The target is the bacterial UPF0235 protein A2W34_04650.

Target sequence: MGRLRLHVTPGAREEGIAGWRGESLRLKVRERPQKGRANEAVIRLLARRLGIPRASIGIVHGAGSRDKLVEVEGFSDEELRSGLGPAAH

Starting nanobody, numbered sequentially along the chain: QVQLVESGGGLVQAGGSLRLSCAASGSISSILTTGWYRQAPGKQRELVATITKRGRLYYADSVKGRFTISRDNAKNTVYLQMNSLKPEDTAVYYCRHLIYPRGQFADYWGQGTQVTVSS

Predicted starting complex, target first:
């Protein structure tokens, strides 16, 4: 299980991965934080980037916070850092 | 630059089988994930199967037990074996490599191969 720290901006105009700041990956999602909608968007965004099912990703800490810890099946911490950074152009 | 070429698509009767290949050309340092995706007309592209660098496999529920993803690292080729095909499997199938040179990812897609399953 790889671990990934996130800082999430809910209700953003544009959804996306905004890059690393220290040990946290910054994410923007359009969904508001109510009713777990932002959390579902976070999982969807990560799953789409990595090409894996949503069920492989779990929020293990900070479900109600902008600062979250997630675990991802099938990856190391190093692989997550490499696979989730900004796209190479 | 990496180029991906899918092959093995075609017309097949329901219940039949096809094997798709995704061959990579060019210089590849490390592949984080390889996935097969499909897109039927009027529908969103969907993930079908994934193989990770560590060899972990993922399948969409709609294809579990019928499709198998595999990899031949010596040939830089990833396969999708599709058995017990159904008309609902009709789509353009794409392969995707997520590659991570020097701490950044690069996302490569093939041009797609048509799979048509007739009743």
């Amino acid at each position: 299980m790889g671990r990934l720290r996130l800082h999430v901006t809910p209700g953003a105009r544009e959804e996306g991965i905004a890059g690393w700041r220290g040990e946290s990956l910054r994410l923007k999602v359009r969904e508001r934080p109510q009713k777990g909608r932002a959390n579902e968007a976070v999982i969807r965004l990560l799953a789409r980037r990595l090409g894996i099912p949503r069920a492989s990703i779990g929020i293990v800490h900070g479900a109600g916070s902008r600062d979250k810890l997630v675990e991802v099946e099938g990856f190391s911490d190093e692989e997550l850092r490499s696979g989730l950074g900004p796209a190479a152009h | 630059q990496v180029q991906l070429v899918e092959s093995g698509g075609g017309l097949v009767q329901a219940g039949g089988s096809l094997r798709l290949s995704c061959a990579a050309s060019g210089s590849i340092s490390s592949i984080l994930t390889t996935g097969w995706y499909r897109q039927a007309p009027g529908k969103q592209r969907e993930l079908v199967a994934t193989i990770t660098k560590r060899g972990r496999l993922y399948y969409a529920d709609s294809v579990k037990g019928r499709f198998t993803i595999s990899r031949d690292n010596a040939k830089n080729t990833v396969y999708l074996q599709m058995n017990s095909l159904k008309p609902e499997d009709t789509a353009v199938y794409y392969c995707r490599h997520l590659i991570y040179p020097r701490g950044q990812f690069a996302d490569y897609w093939g041009q797609g191969t048509q799979v048509t399953v007739s009743s």

All structures here were computed, and every statement about binding is a prediction drawn from them, not a measurement.

The first candidate was Y58F/Q104T. In CDR2, Tyr58 lay against the target's Ile52, Pro53 and Ser56 and hydrogen-bonded to its Glu73 backbone, while Gln104 in CDR3 grazed target Ser82 and Ala88. Predicted binding improved greatly over the start, and both edits were kept. Phe58 gave up the hydrogen bond but still covered the patch, suggesting that the ring mattered more than the hydroxyl. Thr104 met target Pro86 and Ala88, and the binder's Phe105 gained a backbone hydrogen bond to Pro86.

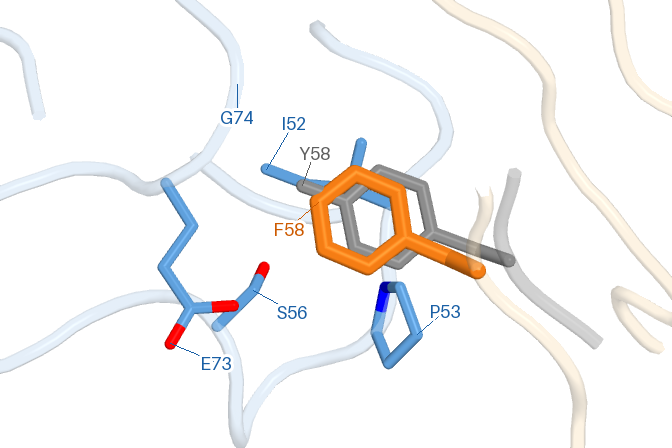
Y58F beside target Ile52, Pro53, Ser56 and Glu73, with the old side chain gray, the new one orange and target residues blue. Here and below, any dashes link polar atoms that lie close in one sampled model; the discussion ignores those that don't recur across predictions.

Next came Y59F/L98M/A106S. Tyr59 in CDR2 had no steady contact; in CDR3, Leu98 rested on target Leu50 and Ala106 brushed Ala88. The prediction flagged an affinity loss against the best design so far, and the edits were dropped. Met98 reached target Arg49 as well as Leu50, but binder Thr104 and Phe105 stopped packing against Pro86, perhaps because CDR3 had shifted.

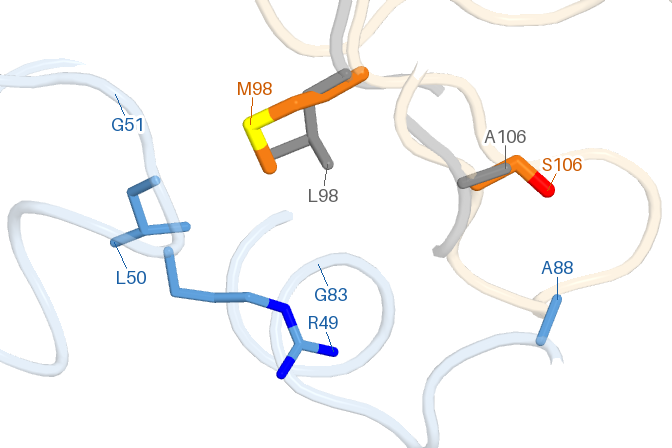
L98M/A106S near target Arg49, Leu50 and Ala88.

L32M/Y100L changed CDR1's Leu32, which touched target Phe75 and Glu79, and CDR3's Tyr100, which touched Ser82. The pair likely made a much looser binder and was discarded. Met32 added target Leu50 and Gly83, and Leu100 also reached Gly83, while CDR3 again lost its packing on Pro86. These contacts did not readily explain so large a drop.

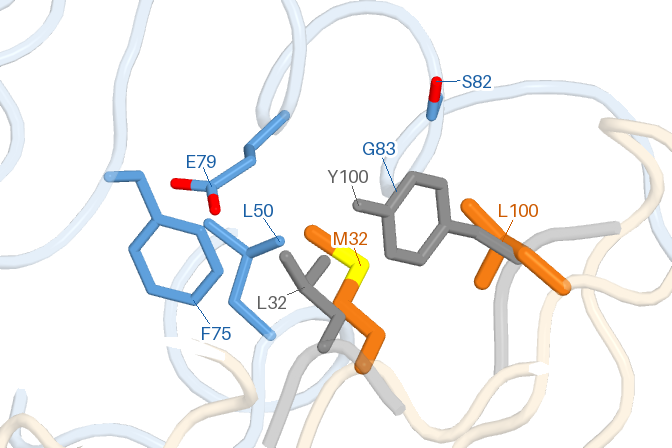
L32M/Y100L with target Leu50, Phe75, Glu79, Ser82 and Gly83.

L32Y/R56Y/Y100N altered the same two positions plus CDR2's Arg56, which formed a salt bridge with target Glu73 and touched Gly74. The computed verdict was roughly steady, so the best design so far stood. Tyr32 kept leucine's partners, Tyr56 hydrogen-bonded to target Ser56 and Glu73, and Asn100 bonded to the Ser82 backbone. These new bonds may have offset the lost salt bridge and the slipping of binder Phe58 off target Ile52.

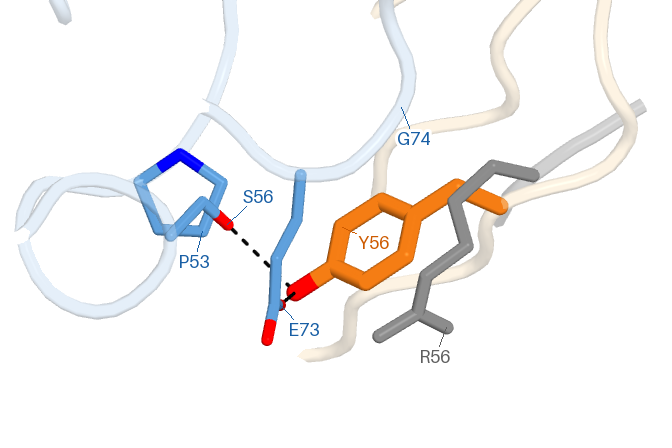
R56Y beside target Ser56, Glu73 and Gly74.

In K53R/Y100L/P101R, CDR2's Lys53 had only skimmed target Glu79, Tyr100 sat on Ser82, and CDR3's Pro101 had no lasting contact. I'd call this a predicted winner, and it became the best design so far. Arg53 formed a salt bridge with Glu79, Leu100 touched both Glu79 and Ser82, and Arg101 stayed free. Arginine's reach toward the acid plausibly helped, though the edits were not separated. Y100L had now appeared in both a loss and a gain, so its companions evidently mattered.

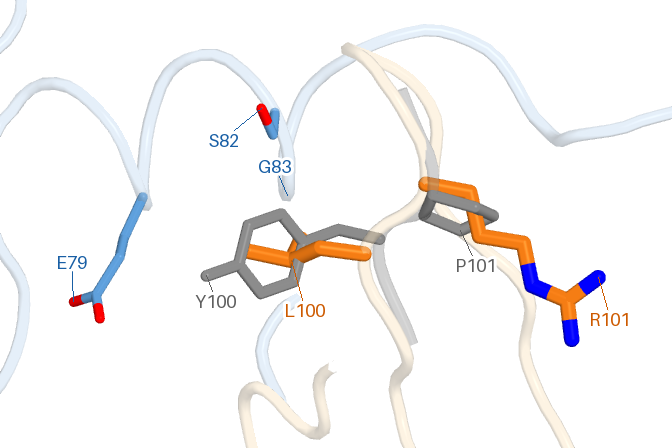
Y100L/P101R near target Glu79, Ser82 and Gly83.

T33S/L100I/G103S followed. Thr33 in CDR1 hydrogen-bonded to the target's Leu50 backbone and leaned on Phe75, Leu100 met Glu79 and Ser82, and CDR3's Gly103 grazed Ser82, Gly85 and Pro86. Modelled binding weakened, and nothing was retained. Ser33 and Ile100 made only glancing contacts, and binder Phe105 lost its bond to Pro86. Threonine's methyl group may have helped hold its hydroxyl in place.

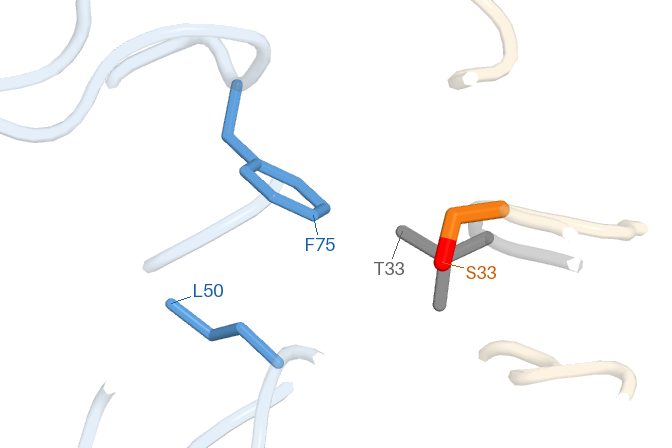
T33S beside target Leu50 and Phe75.

R54H/F58G/L98F replaced CDR2's Arg54, salt-bridged to target Glu79; Phe58, spread over Ile52, Pro53, Ser56 and Glu73; and Leu98, against Leu50. A large affinity loss was predicted, ruling the set out. No reliable binding arrangement emerged, so there were no new contacts to read. Removing a positive charge and a broad nonpolar surface together was probably costly.

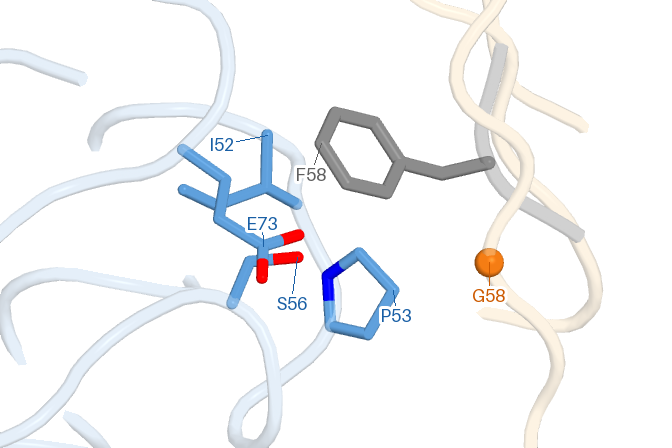
F58G at target Ile52, Pro53, Ser56 and Glu73.

T50H/R96M changed two residues that hydrogen-bonded to the target's backbone: CDR2's Thr50 at Gly51, and CDR3's Arg96 at Arg48 and Arg49. The expected result was a far looser binder, which was set aside. It could not be placed confidently on the target. Those target residues lie at a helix end, where exposed carbonyls typically welcome a positive donor, something methionine cannot supply. Histidine may also have been too bulky.

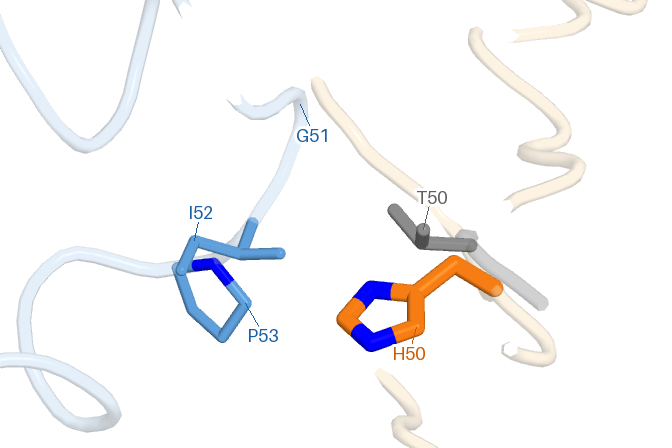
T50H near target Gly51, Ile52 and Pro53.

F58K/L100H exchanged the ring on the target's Ile52 and Pro53 patch and the leucine beside its Glu79 and Ser82. The predicted verdict was much worse, and the edits were dropped. The complex was too uncertain to interpret, but a flexible, charged lysine seemed a poor substitute for a flat ring on a largely nonpolar patch.

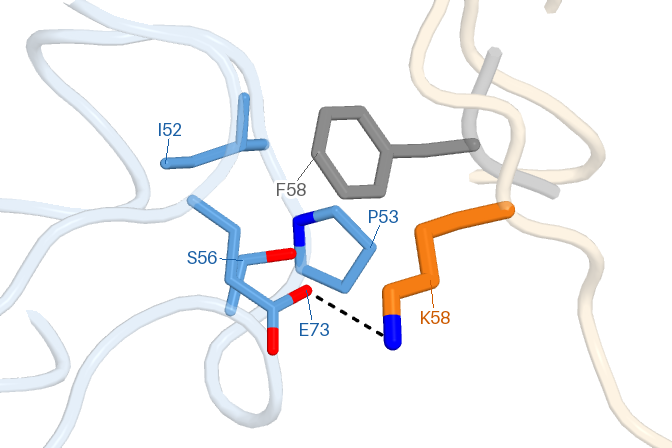
F58K against target Ile52, Pro53, Ser56 and Glu73.

T50R/F105Y revisited Thr50, bonded to target Gly51, and altered Phe105, which lay against Arg49 and Gly85 through Ala87 and made backbone bonds to Pro86 and Ala88. I'd call it a clear loser in the prediction, by a wide margin, and it went no further. No trustworthy placement was found. Like histidine, arginine may have overfilled the space at binder position 50, though the added hydroxyl at 105 could also have contributed.

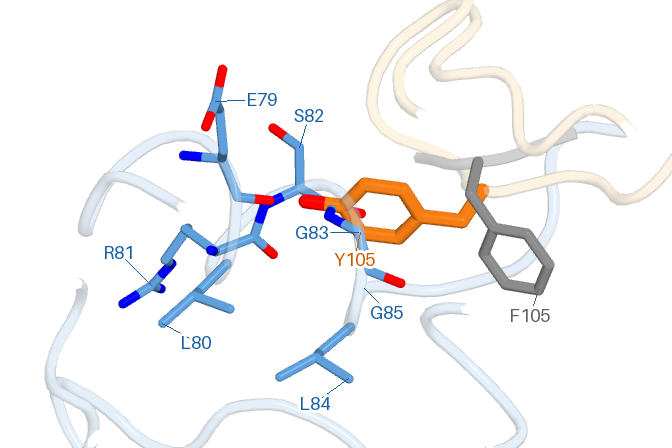
F105Y, overlaid on the earlier design's pose, near target Glu79 through Gly85.

In L32M/T34S/D107E, only Leu32 had steady target partners, Phe75 and Glu79; Thr34 in CDR1 and Asp107 in CDR3 had none. Computed binding improved, making this the best design so far. Met32 kept the same partners, and Ser34 and Glu107 stayed off the target. Elsewhere, binder Thr52 gained a hydrogen bond to the Gly74 backbone and Arg54 reached Ser76. CDR3 also resettled, with Phe105 now against target Leu50, Gly83 and Leu84. The benefit therefore seemed indirect, and since L32M had earlier accompanied a large loss, methionine alone could not be credited.

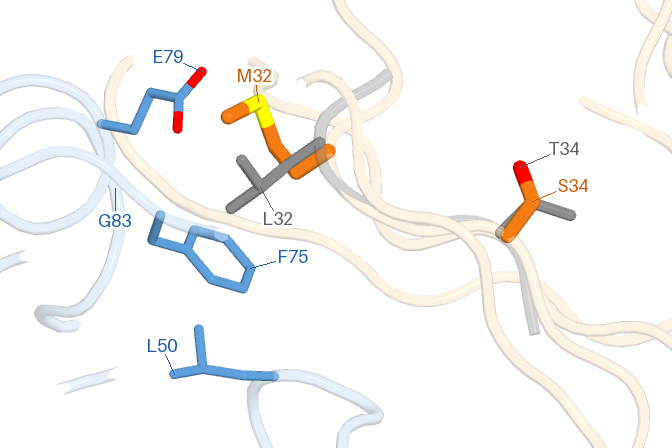
L32M/T34S near target Leu50, Phe75, Glu79 and Gly83.

F58S/L98K/G103D changed Phe58 on the target's Ile52 and Pro53 patch, Leu98 on Leu50, and Gly103, which brushed Ser82 and Gly83. The prediction flagged a severe affinity loss, and the candidate was abandoned. No dependable complex formed in the model. Serine probably left the patch uncovered, while lysine would have brought charge against a leucine and close to the target's Arg48 and Arg49.

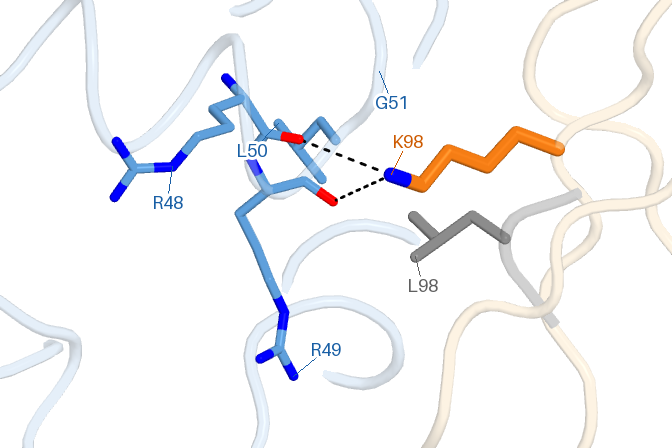
L98K near target Arg48, Arg49, Leu50 and Gly51.

F58M/L100E/F105I again replaced Phe58, along with Leu100, on target Ser82, and Phe105, which touched Leu50, Gly83 and Leu84 and bonded through its backbone to Arg49 and Gly83. This likely gave a far looser binder and was not kept. Its position on the target was unresolved. Nonpolar side chains may have been insufficient without the rings' shape, and Glu100 may have been repelled by target Glu79.

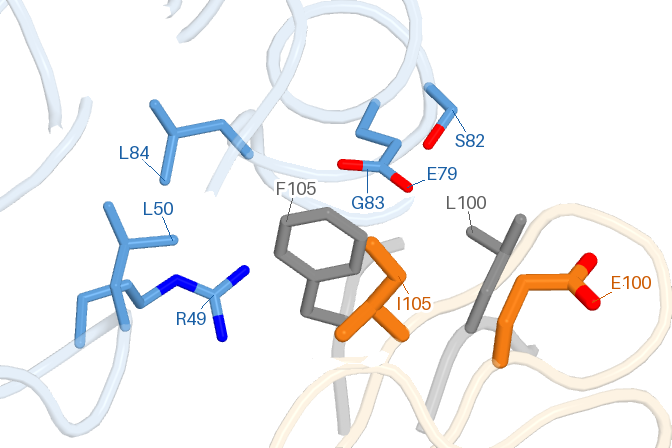
F105I/L100E, overlaid on the earlier design's pose, near target Leu50, Glu79, Ser82, Gly83 and Leu84.

F58Y/F105E restored the original tyrosine on the Ile52 and Pro53 patch and put an acid in place of the ring lying on target Leu50 and Leu84. The modelled verdict was much worse, so both edits were dropped. Tyr58 regained its bond to the target's Glu73 backbone, but Glu105 held no steady contact, and binder Thr52 lost Gly74. Because the starting design had docked with Tyr58, stripping the ring from position 105 seemed the likelier cause.

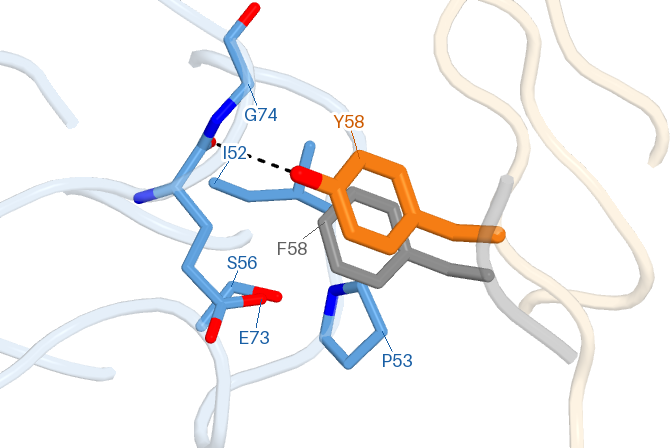
F58Y beside target Ile52, Pro53, Ser56 and Glu73.

T52A/G103A changed CDR2's Thr52, hydrogen-bonded to the target's Gly74 backbone, and Gly103, lightly touching Ser82 and Gly83. I'd call it a heavy predicted loser, and it was discarded. Ala52 lost contact, while Ala103 still grazed Ser82. The binder's framework Leu47 also left target Ile52 and Pro53, and Thr50 lost its bond to Gly51. Thr52 may have steadied this whole edge, although the loss of glycine's flexibility could have contributed.

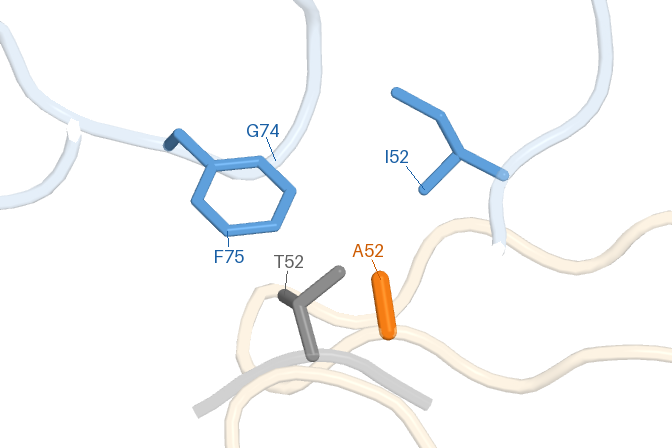
T52A near target Ile52, Gly74 and Phe75.

T33D/R96K/F105Y altered Thr33, bonded to the target's Leu50 backbone; Arg96, bonded to the Arg48 and Arg49 backbone; and Phe105, against Leu50, Gly83 and Leu84. Predicted binding weakened greatly, and the edits were rejected. No credible arrangement was obtained. Aspartate would lack threonine's donor hydroxyl, and lysine, though positive, might not span the backbone as arginine did.

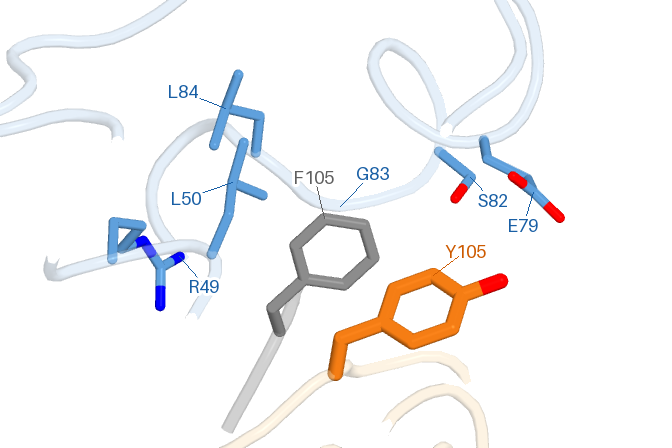
F105Y, overlaid on the earlier design's pose, near target Arg49, Leu50, Gly83 and Leu84.

The best design overall combined Y58F/Q104T, K53R/Y100L/P101R and L32M/T34S/D107E. It had a confidently modelled interface and was predicted to bind far better than the start.

Final sequence: QVQLVESGGGLVQAGGSLRLSCAASGSISSIMTSGWYRQAPGKQRELVATITRRGRLFYADSVKGRFTISRDNAKNTVYLQMNSLKPEDTAVYYCRHLILRRGTFAEYWGQGTQVTVSS

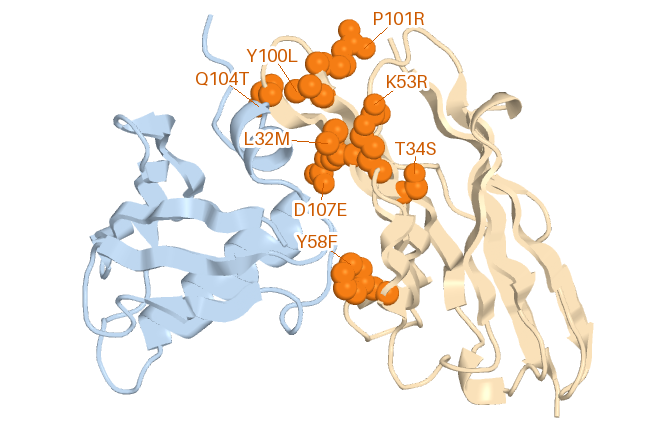
The final complex, with the target pale blue, the binder pale orange and side chains that differ from the start as orange spheres.

For this target, the predictions favored nonpolar contacts surrounded by hydrogen bonds to exposed backbone, though edits always came in groups and each preference is an inference. Binder Phe58 and Leu47 covered target Ile52 and Pro53, while Phe105 and Leu98 met Leu50, with Phe105 also reaching Leu84. Small threonines at binder positions 33, 50 and 52 suited the backbone of target Leu50, Gly51 and Gly74. Binder Arg96 engaged the helix end at Arg48 and Arg49, and Thr104 bonded to Arg49, Gly83 and Gly85. Arginines in CDR2 complemented the target's Glu73 and Glu79, whereas binder positions 32 and 100 accepted several uncharged side chains, depending on context.

The predictions argued against replacing the phenylalanines at binder positions 58 and 105, enlarging Thr50, changing Thr33, Thr52 or Arg96, and placing charge on the nonpolar patches or an acid near target Glu79.